The starting design is a helical minibinder of 90 residues, set against an Rrf2 family transcriptional regulator from Rhizobium.

Target sequence: MSVLLDLGIRLLVLAAARAPDKVTIRETAASCAASHAHLAKAANRLVKGGFLCSLRGRRGGLKLALPPEAIDLGAVVQSLLGSQPACHVRDEVLVGWRRVQDEAASAYVRHLAKMTLSDIL

Starting binder: SGEEEDRFYARLEAFVLREMRGYPELFDANEEDFSAFLKQDEEFRRRFREELGIDEDDEDYEELLDFLPFWMMVAVNQIYEEEEAEEAAQ

Here is the predicted structure of the unmutated complex.
Amino acid sequence: MSVLLDLGIRLLVLAAARAPDKVTIRETAASCAASHAHLAKAANRLVKGGFLCSLRGRRGGLKLALPPEAIDLGAVVQSLLGSQPACHVRDEVLVGWRRVQDEAASAYVRHLAKMTLSDIL
Amino acid sequence: SGEEEDRFYARLEAFVLREMRGYPELFDANEEDFSAFLKQDEEFRRRFREELGIDEDDEDYEELLDFLPFWMMVAVNQIYEEEEAEEAAQ
Repeated sequence: MSVLLDLGIRLLVLAAARAPDKVTIRETAASCAASHAHLAKAANRLVKGGFLCSLRGRRGGLKLALPPEAIDLGAVVQSLLGSQPACHVRDEVLVGWRRVQDEAASAYVRHLAKMTLSDIL
Repeated sequence: SGEEEDRFYARLEAFVLREMRGYPELFDANEEDFSAFLKQDEEFRRRFREELGIDEDDEDYEELLDFLPFWMMVAVNQIYEEEEAEEAAQ
């Protein structure tokens, strides 16, 4: 499992625990010995995906953008992992293998899409 | 590689933190305000490219600019946290 996925889920769980108060990347990094840059990258993807919102100014930080029961874990994973590059046509020996891998990745996402953030709190 | 990506994002974070100290007028900006600033201030965009080794034609450049407002907000939050820590230590 990617480091980014782990950190993104951690941010969501902490944001849910702190609701209605904000959480910051600095305090999250301090709590789990994670690099600030990696957490910021994960947070950015979650904001763009619509799962977190960033707050400006002196009281800035991060909050959930949706209630936990509305946060689809399959969609979260897709936001954190980003788009996968297309399979290279030149690697014809591995076409079948890559197709099976893509099917497995889709099944993984579909399984998580049956669950919400509420299910892991 | 994962090490190259880690170093790149560490440099990106350091660059943004350093630059935002020079823009106190942007400390209450939202992402739309930061986006507008980035579109209008070519010198900031030039320094961003130079410091991070990004070619203007790089396919990732526009995506990095789209994400940059978030990093600017994070930097501002960190600056405020530093100020509060210094005040508490006095």

The binder's fourth helix lies across the target, resting F67, F70 and W71 on a target helix and reaching target R26 and R58 with E81 and E83. Its first helix sits beside target H36, A37, H38 and K41.

Every structure and outcome here comes from computation, with nothing measured. Each round makes substitutions in the reference, the best design so far. Target residues are always labeled as such, and all others are the binder's.

## Round 1: A10S + Y80L

A10 grazes target A37, while Y80 rests on target G57 and R58. With A10S + Y80L, predicted binding suffers. The variant has no reliable pose, so losing the tyrosine ring against the target loop is only a possible cause.

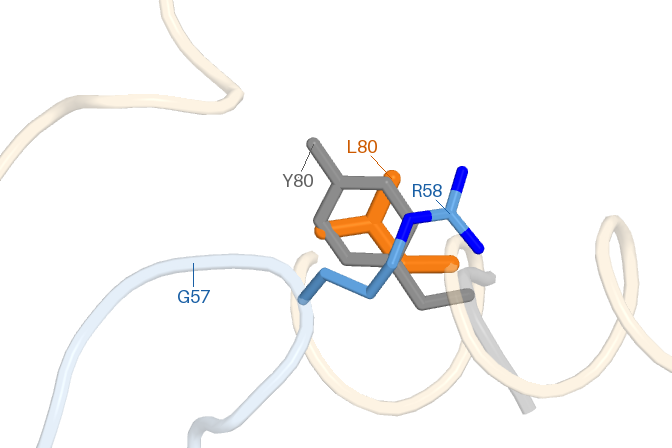
Y80L overlaid on the reference pose near target G57 and R58, with the old side chain gray, the new one orange and target residues blue. Each close-up shows one of several predicted models, with close polar atoms joined by dashes; the discussion ignores those that don't recur across predictions.

## Round 2: F67E + F70D

F67 lies against target N44 and K48, and F70 nestles among target I25, A40, A43, N44, S54 and L62. By the model's reckoning, this variant is a much weaker binder than the reference. It cannot be placed with confidence. Both rings have become acids, which probably suit this partly nonpolar surface poorly.

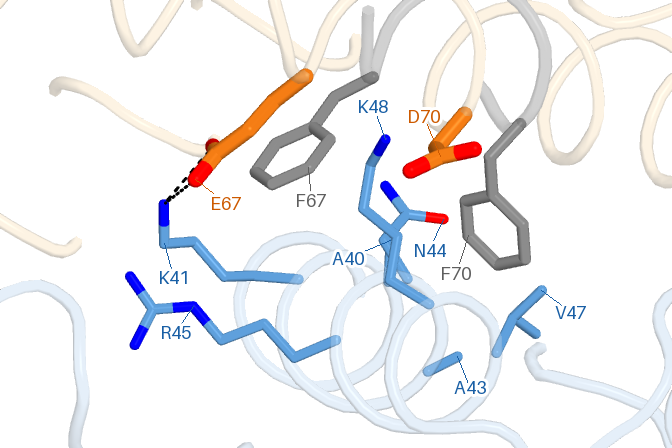
F67E + F70D beside target A40, A43, N44 and K48.

## Round 3: E13M + F70D

F70D now comes with a change at E13, which hydrogen-bonds to target H36 and touches target A37. In the prediction, the binder badly underperforms the reference. No dependable pose emerges. Burying an aspartate is a suspect shared with round 2, though methionine also gives up a polar contact.

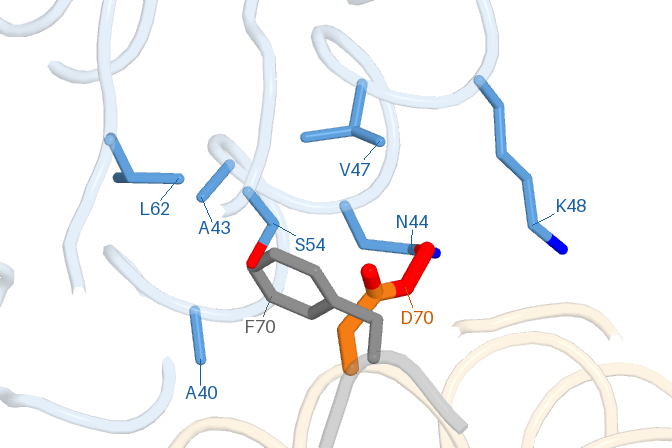
F70D among target A40, A43, N44, S54 and L62.

## Round 4: E5Q + Y9I

Both original residues meet target K41, E5 through a salt bridge and Y9 through packing. When the pair is modeled, the complex is greatly destabilized. Its geometry is uncertain, but removing a charge and a broad ring together may loosen the hold on that lysine.

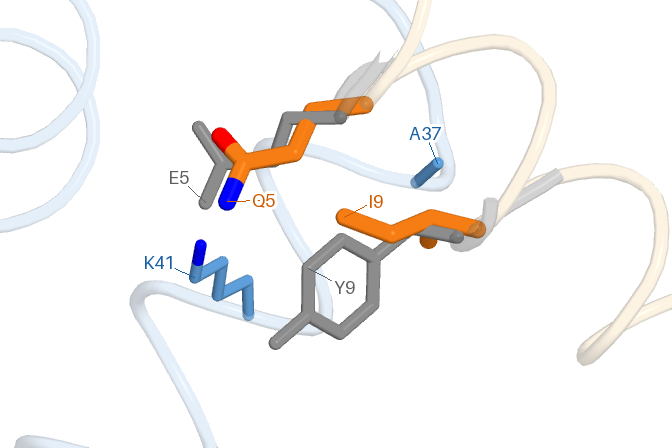
E5Q + Y9I near target A37 and K41.

## Round 5: E5W + D6T

E5 pairs with target K41, and its neighbor D6 hydrogen-bonds to target H38. Owing to these substitutions, the predicted complex weakens. There is no trustworthy pose to inspect, though losing acids beside a lysine and a histidine is a plausible cost.

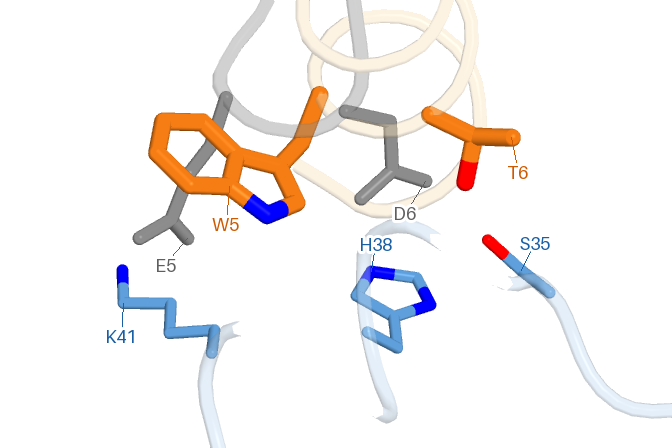
E5W + D6T near target S35, H38 and K41.

## Round 6: E5Y + Y80D

These positions lie at opposite ends of the interface, E5 at target K41 and Y80 at target G57 and R58. In terms of predicted binding, the variant is severely impaired. Its placement is unresolved. An acid near target R58 sounds attractive, but any benefit apparently fails to cover the lost ring and salt bridge.

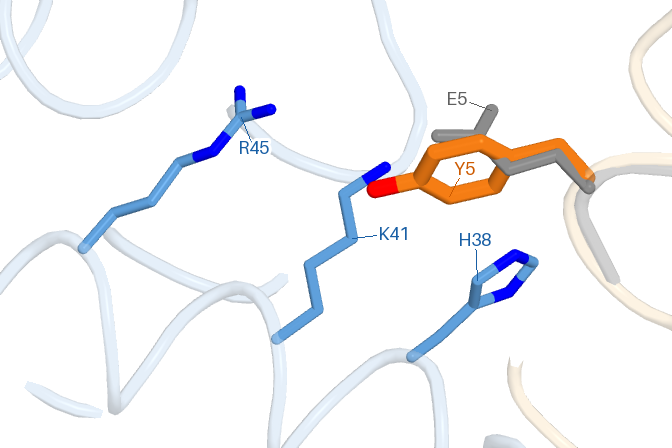
E5Y overlaid on the reference pose near target H38, K41 and R45.

## Round 7: M73Q + E81D

M73 leans on target S54 and R56, while E81 hydrogen-bonds to target T24 and forms a salt bridge with target R26. With this pair, computed binding suffers. The model settles on no firm pose. Aspartate keeps the charge but may lack the reach, and glutamine may pack less well than methionine.

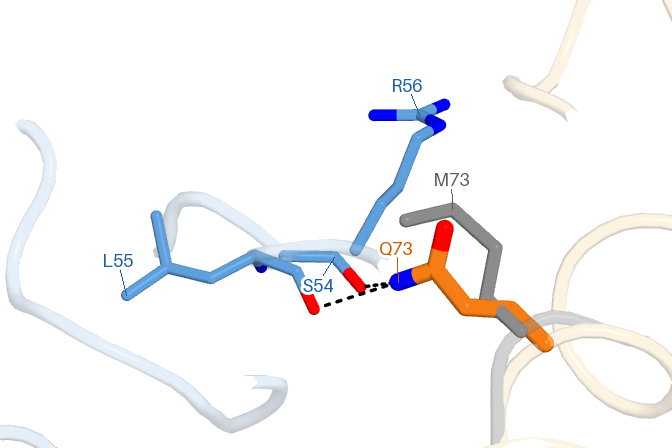
M73Q beside target S54, L55 and R56.

## Round 8: Y9W + N77L

Y9 contacts target K41, and N77 sits against target G60. The model rates this variant a far weaker binder than the reference. Without a credible pose, the reasons are guesses: tryptophan may be too bulky, or leucine ill suited to an arginine-rich target loop.

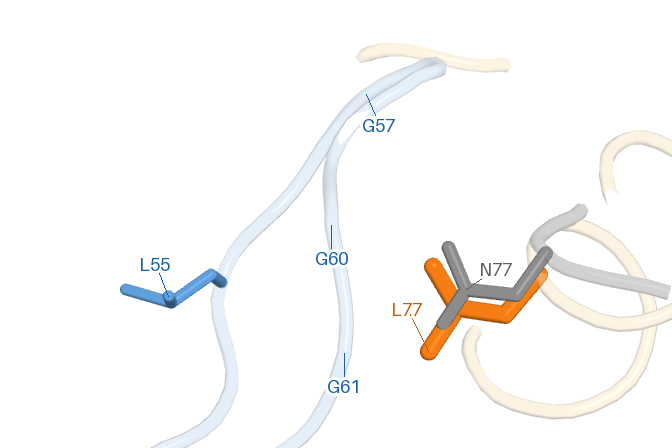
N77L near target L55, G57, G60 and G61.

## Round 9: Y80E + E81Q

Y80 covers target G57 and R58, and E81 engages target T24 and R26. Assessed computationally, the binder falls far short of the reference. Its new contacts cannot be read reliably. The pair in effect moves an acid back one position and deletes a ring, which suggests that net charge alone is not enough.

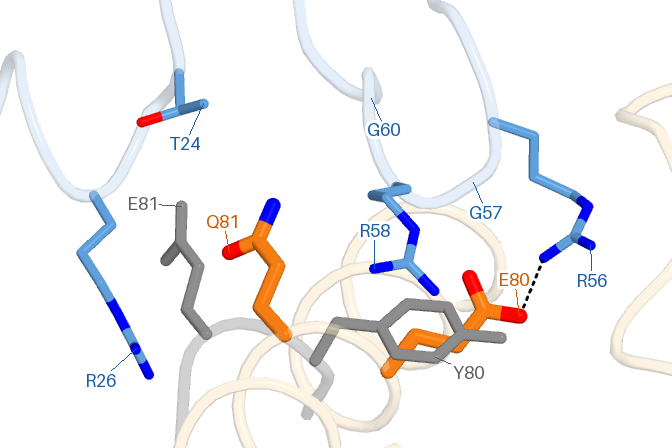
Y80E + E81Q near target T24, R26, G57 and R58.

## Round 10: D6P + Y9F

D6 bonds to target H38, and Y9 rests against target K41. When these substitutions are modeled, the complex is destabilized. The pose is left in doubt. Proline could disturb the first helix, but its effect cannot be separated from the loss of the tyrosine hydroxyl.

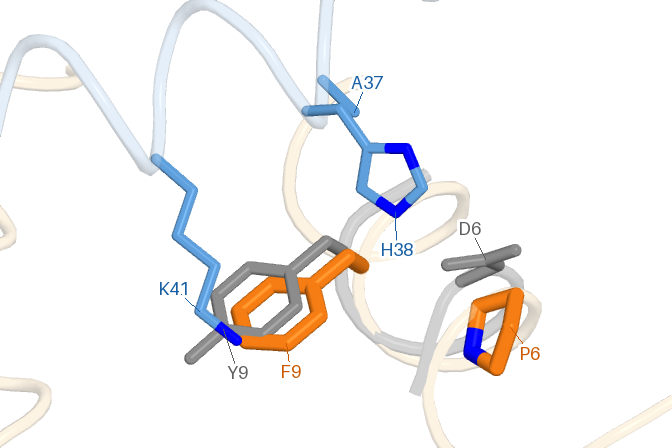
D6P + Y9F overlaid on the reference pose near target A37, H38 and K41.

## Round 11: A29Q + F70Y

A29, in a loop, brushes target R56, and F70 fills the patch around target I25, A43 and L62. With both replaced, the predicted complex weakens sharply. No convincing pose results. The patch may have no partner for a buried hydroxyl, though A29Q could also contribute. The starting design remains the reference.

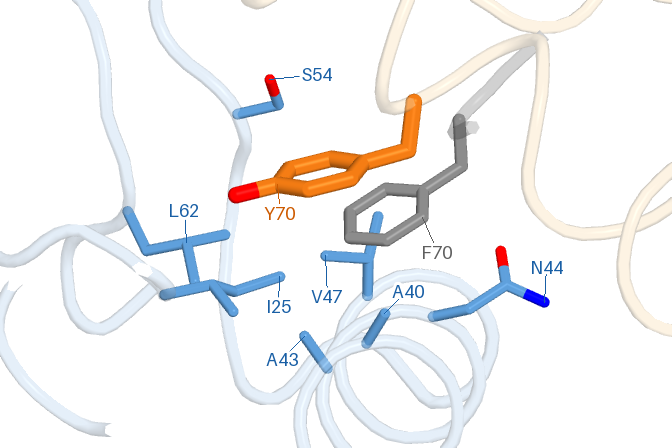
F70Y among target I25, A40, A43, V47 and L62.

## Round 12: W71V + N77D

W71 presses on target A37, A40 and K41, and N77 touches target G60. Binding-wise, the variant is predicted to be greatly improved, and it becomes the reference.

The pose shifts. D77 forms salt bridges with target R26 and R59, while V71 only skims target A37 and A40. The binder's loop engages too, with a backbone hydrogen bond from D28 to target G57 and packing of N30 against target R56. E5, D6 and Y9 lose their earlier contacts with target H38 and K41. The acid probably suits the arginines, and the smaller valine may let the helix resettle, but neither substitution is tested alone.

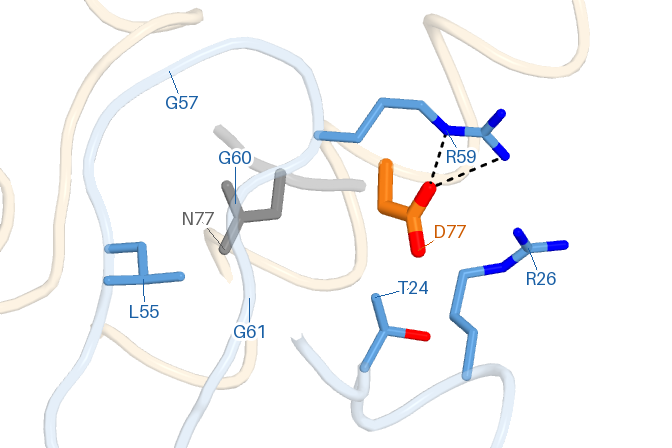
N77D near target R26, R59 and G60.

## Round 13: E32W + D66W

In the new reference, E32 just reaches target R56, while D66 hydrogen-bonds to target N44 and pairs with target K48. With tryptophan at both positions, predicted binding suffers heavily. The rings make only glancing contact with those same residues, and the bonds from D28 to target G57 and E31 to target S54 disappear. Bulk seems a poor replacement for charge here.

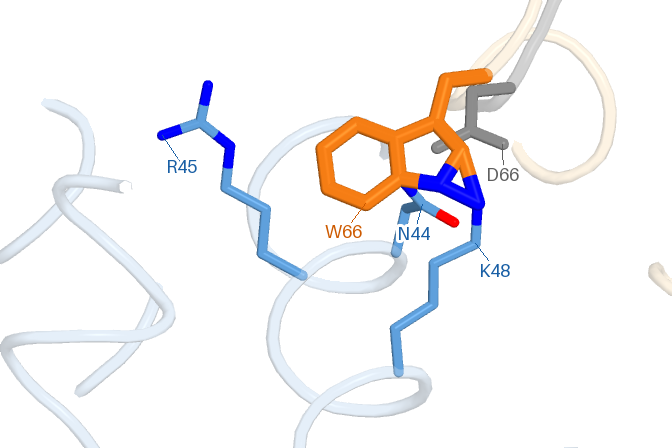
D66W beside target N44, R45 and K48.

## Round 14: A29P + E63L

A29 lightly touches target L55, and E63 forms salt bridges with target K41 and R45. By the model's estimate, this is a much weaker binder than the reference. No pose can be trusted. Leucine cannot make those bridges, and proline may distort the binder's loop, so either could be responsible.

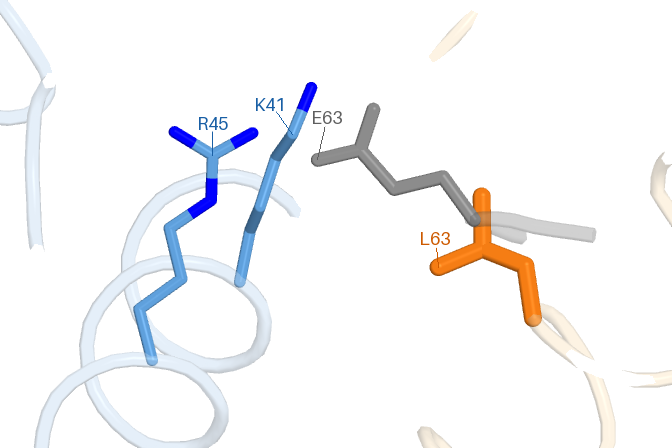
E63L beside target K41 and R45.

## Round 15: V74H + E84Q

V74 sits against target I25, R26 and H36, while E84 pairs with target R58 and R59. In the computed comparison, the binder underperforms the reference. H74 hydrogen-bonds to target H36 but leaves the valine's other partners, Q84 finds no lasting contact, and D28 and N30 lose their hold on the target loop. The new bond probably cannot repay those losses.

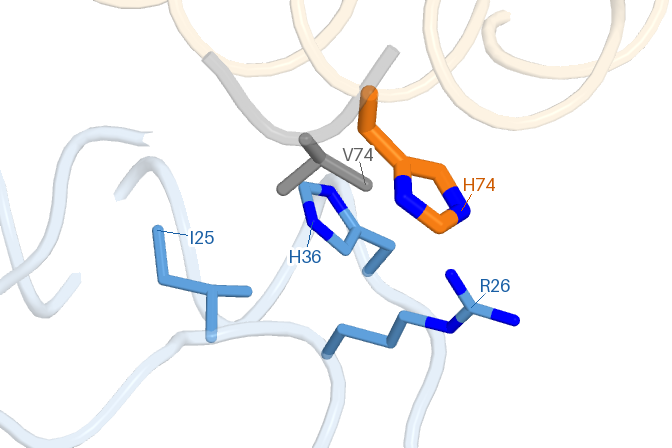
V74H beside target I25, R26 and H36.

## Round 16: D28H + F67H

D28 bonds backbone to backbone with target G57, and F67 now lies on target A40, K41 and N44. Once modeled, the complex is strongly destabilized. The binder shifts, H28 has no stable partner, and H67 keeps target K41 and N44 but loses target A40. The first helix regains some contacts as E63 loses its bridge to target K41. Histidine may be too polar to replace the phenyl ring, and the loop's disengagement may add to the cost.

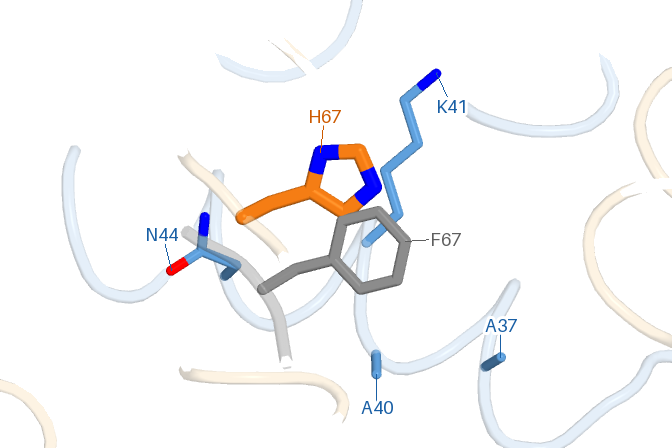
F67H near target A37, A40, K41 and N44.

## Round 17: E13L + E63W

E13 hydrogen-bonds to the backbone of target H36 and A37, and E63 bridges target K41 and R45. Owing to these substitutions, the modeled complex weakens greatly. In a shifted pose, L13 makes no persistent contact and W63 scarcely meets target K41. Both sites appear to reward polar interactions that these hydrophobic side chains do not supply.

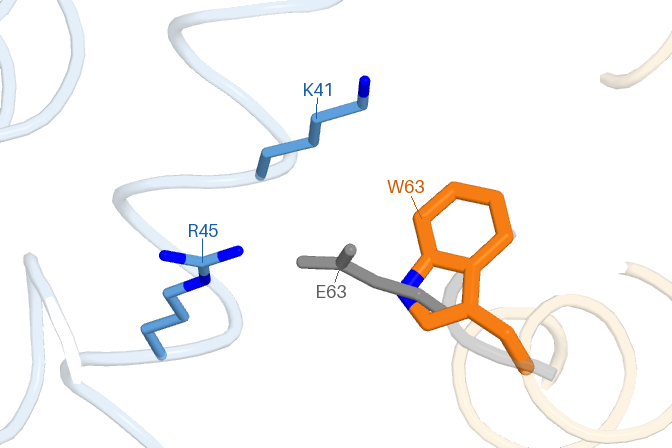
E63W beside target K41 and R45.

## Round 18: E13Q + F70D

E13 holds the backbone of target H36 and A37, while F70 now contacts target I25, A40, A43, N44 and V47. As far as predicted binding goes, the variant is impaired. Q13 preserves the backbone bonds, but D70 merely grazes target A40, the pose moves, and the D28 and N30 contacts go. That points toward the missing ring, without isolating it.

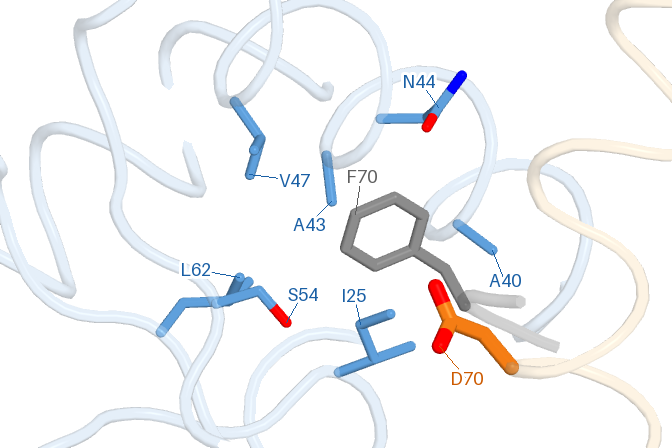
F70D among target I25, A40, A43, N44 and V47.

## Round 19: V74A + E84D

V74 touches target I25, R26 and H36, and E84 bridges target R58 and R59. With both side chains shortened, predicted binding improves, and the pair is kept. A74 still meets target I25 and H36, and D84 retains the salt bridges. Elsewhere, new packing appears between E13 and target H36, F70 and target L62, and E81 and target R26. Smaller side chains may let the helix sit closer, though the credit belongs to the pair.

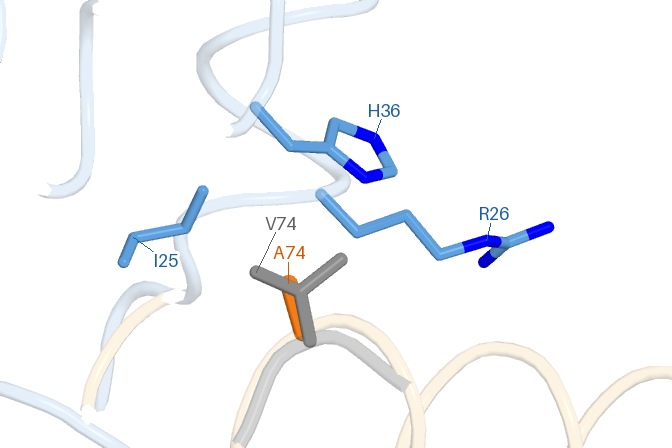
V74A beside target I25, R26 and H36.

## What this target wants

The best design overall carries W71V + V74A + N77D + E84D. It is predicted to bind far better than the start, and its interface is modeled with confidence.

Final binder: SGEEEDRFYARLEAFVLREMRGYPELFDANEEDFSAFLKQDEEFRRRFREELGIDEDDEDYEELLDFLPFVMMAAVDQIYEEEDAEEAAQ

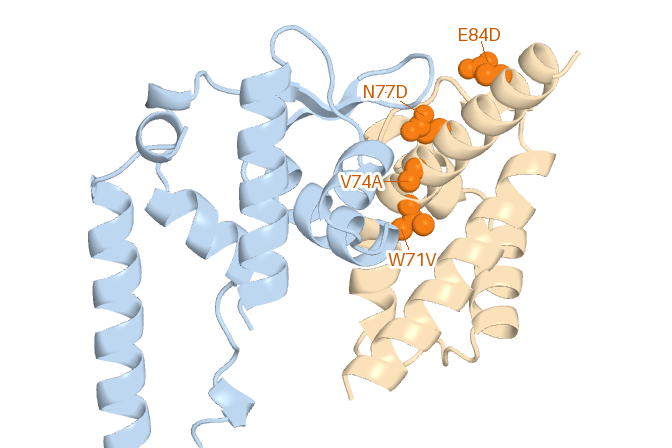
The final complex, with the target pale blue, the binder pale orange and the side chains that differ from the start as orange spheres.

The predictions favor a nonpolar center on the fourth helix. F70 covers the patch around target I25, A40, A43, V47 and L62, with F67 alongside and M73 against target S54 and G61. Smaller residues do well nearby, namely valine at 71 and alanine at 74, although each arrived with a second substitution.

Around that center, the model prefers acids facing the target's basic residues: E63 at target K41 and R45, D33 at target R56, and D77, E81 and D84 among target R26, R58 and R59, where Y80 adds an aromatic surface. It also favors a hydrogen-bond acceptor at 13 for the backbone of target H36 and A37, and close contact between the binder's stretch from D28 to E31 and the target's from S54 to G57.

The changes to avoid, judging from predictions on paired substitutions, are polar or charged replacements for F67 and F70, hydrophobic replacements for the acids at 13, 63 and 66, removal of the ring at 80, and anything that pulls the binder's loop away from target G57.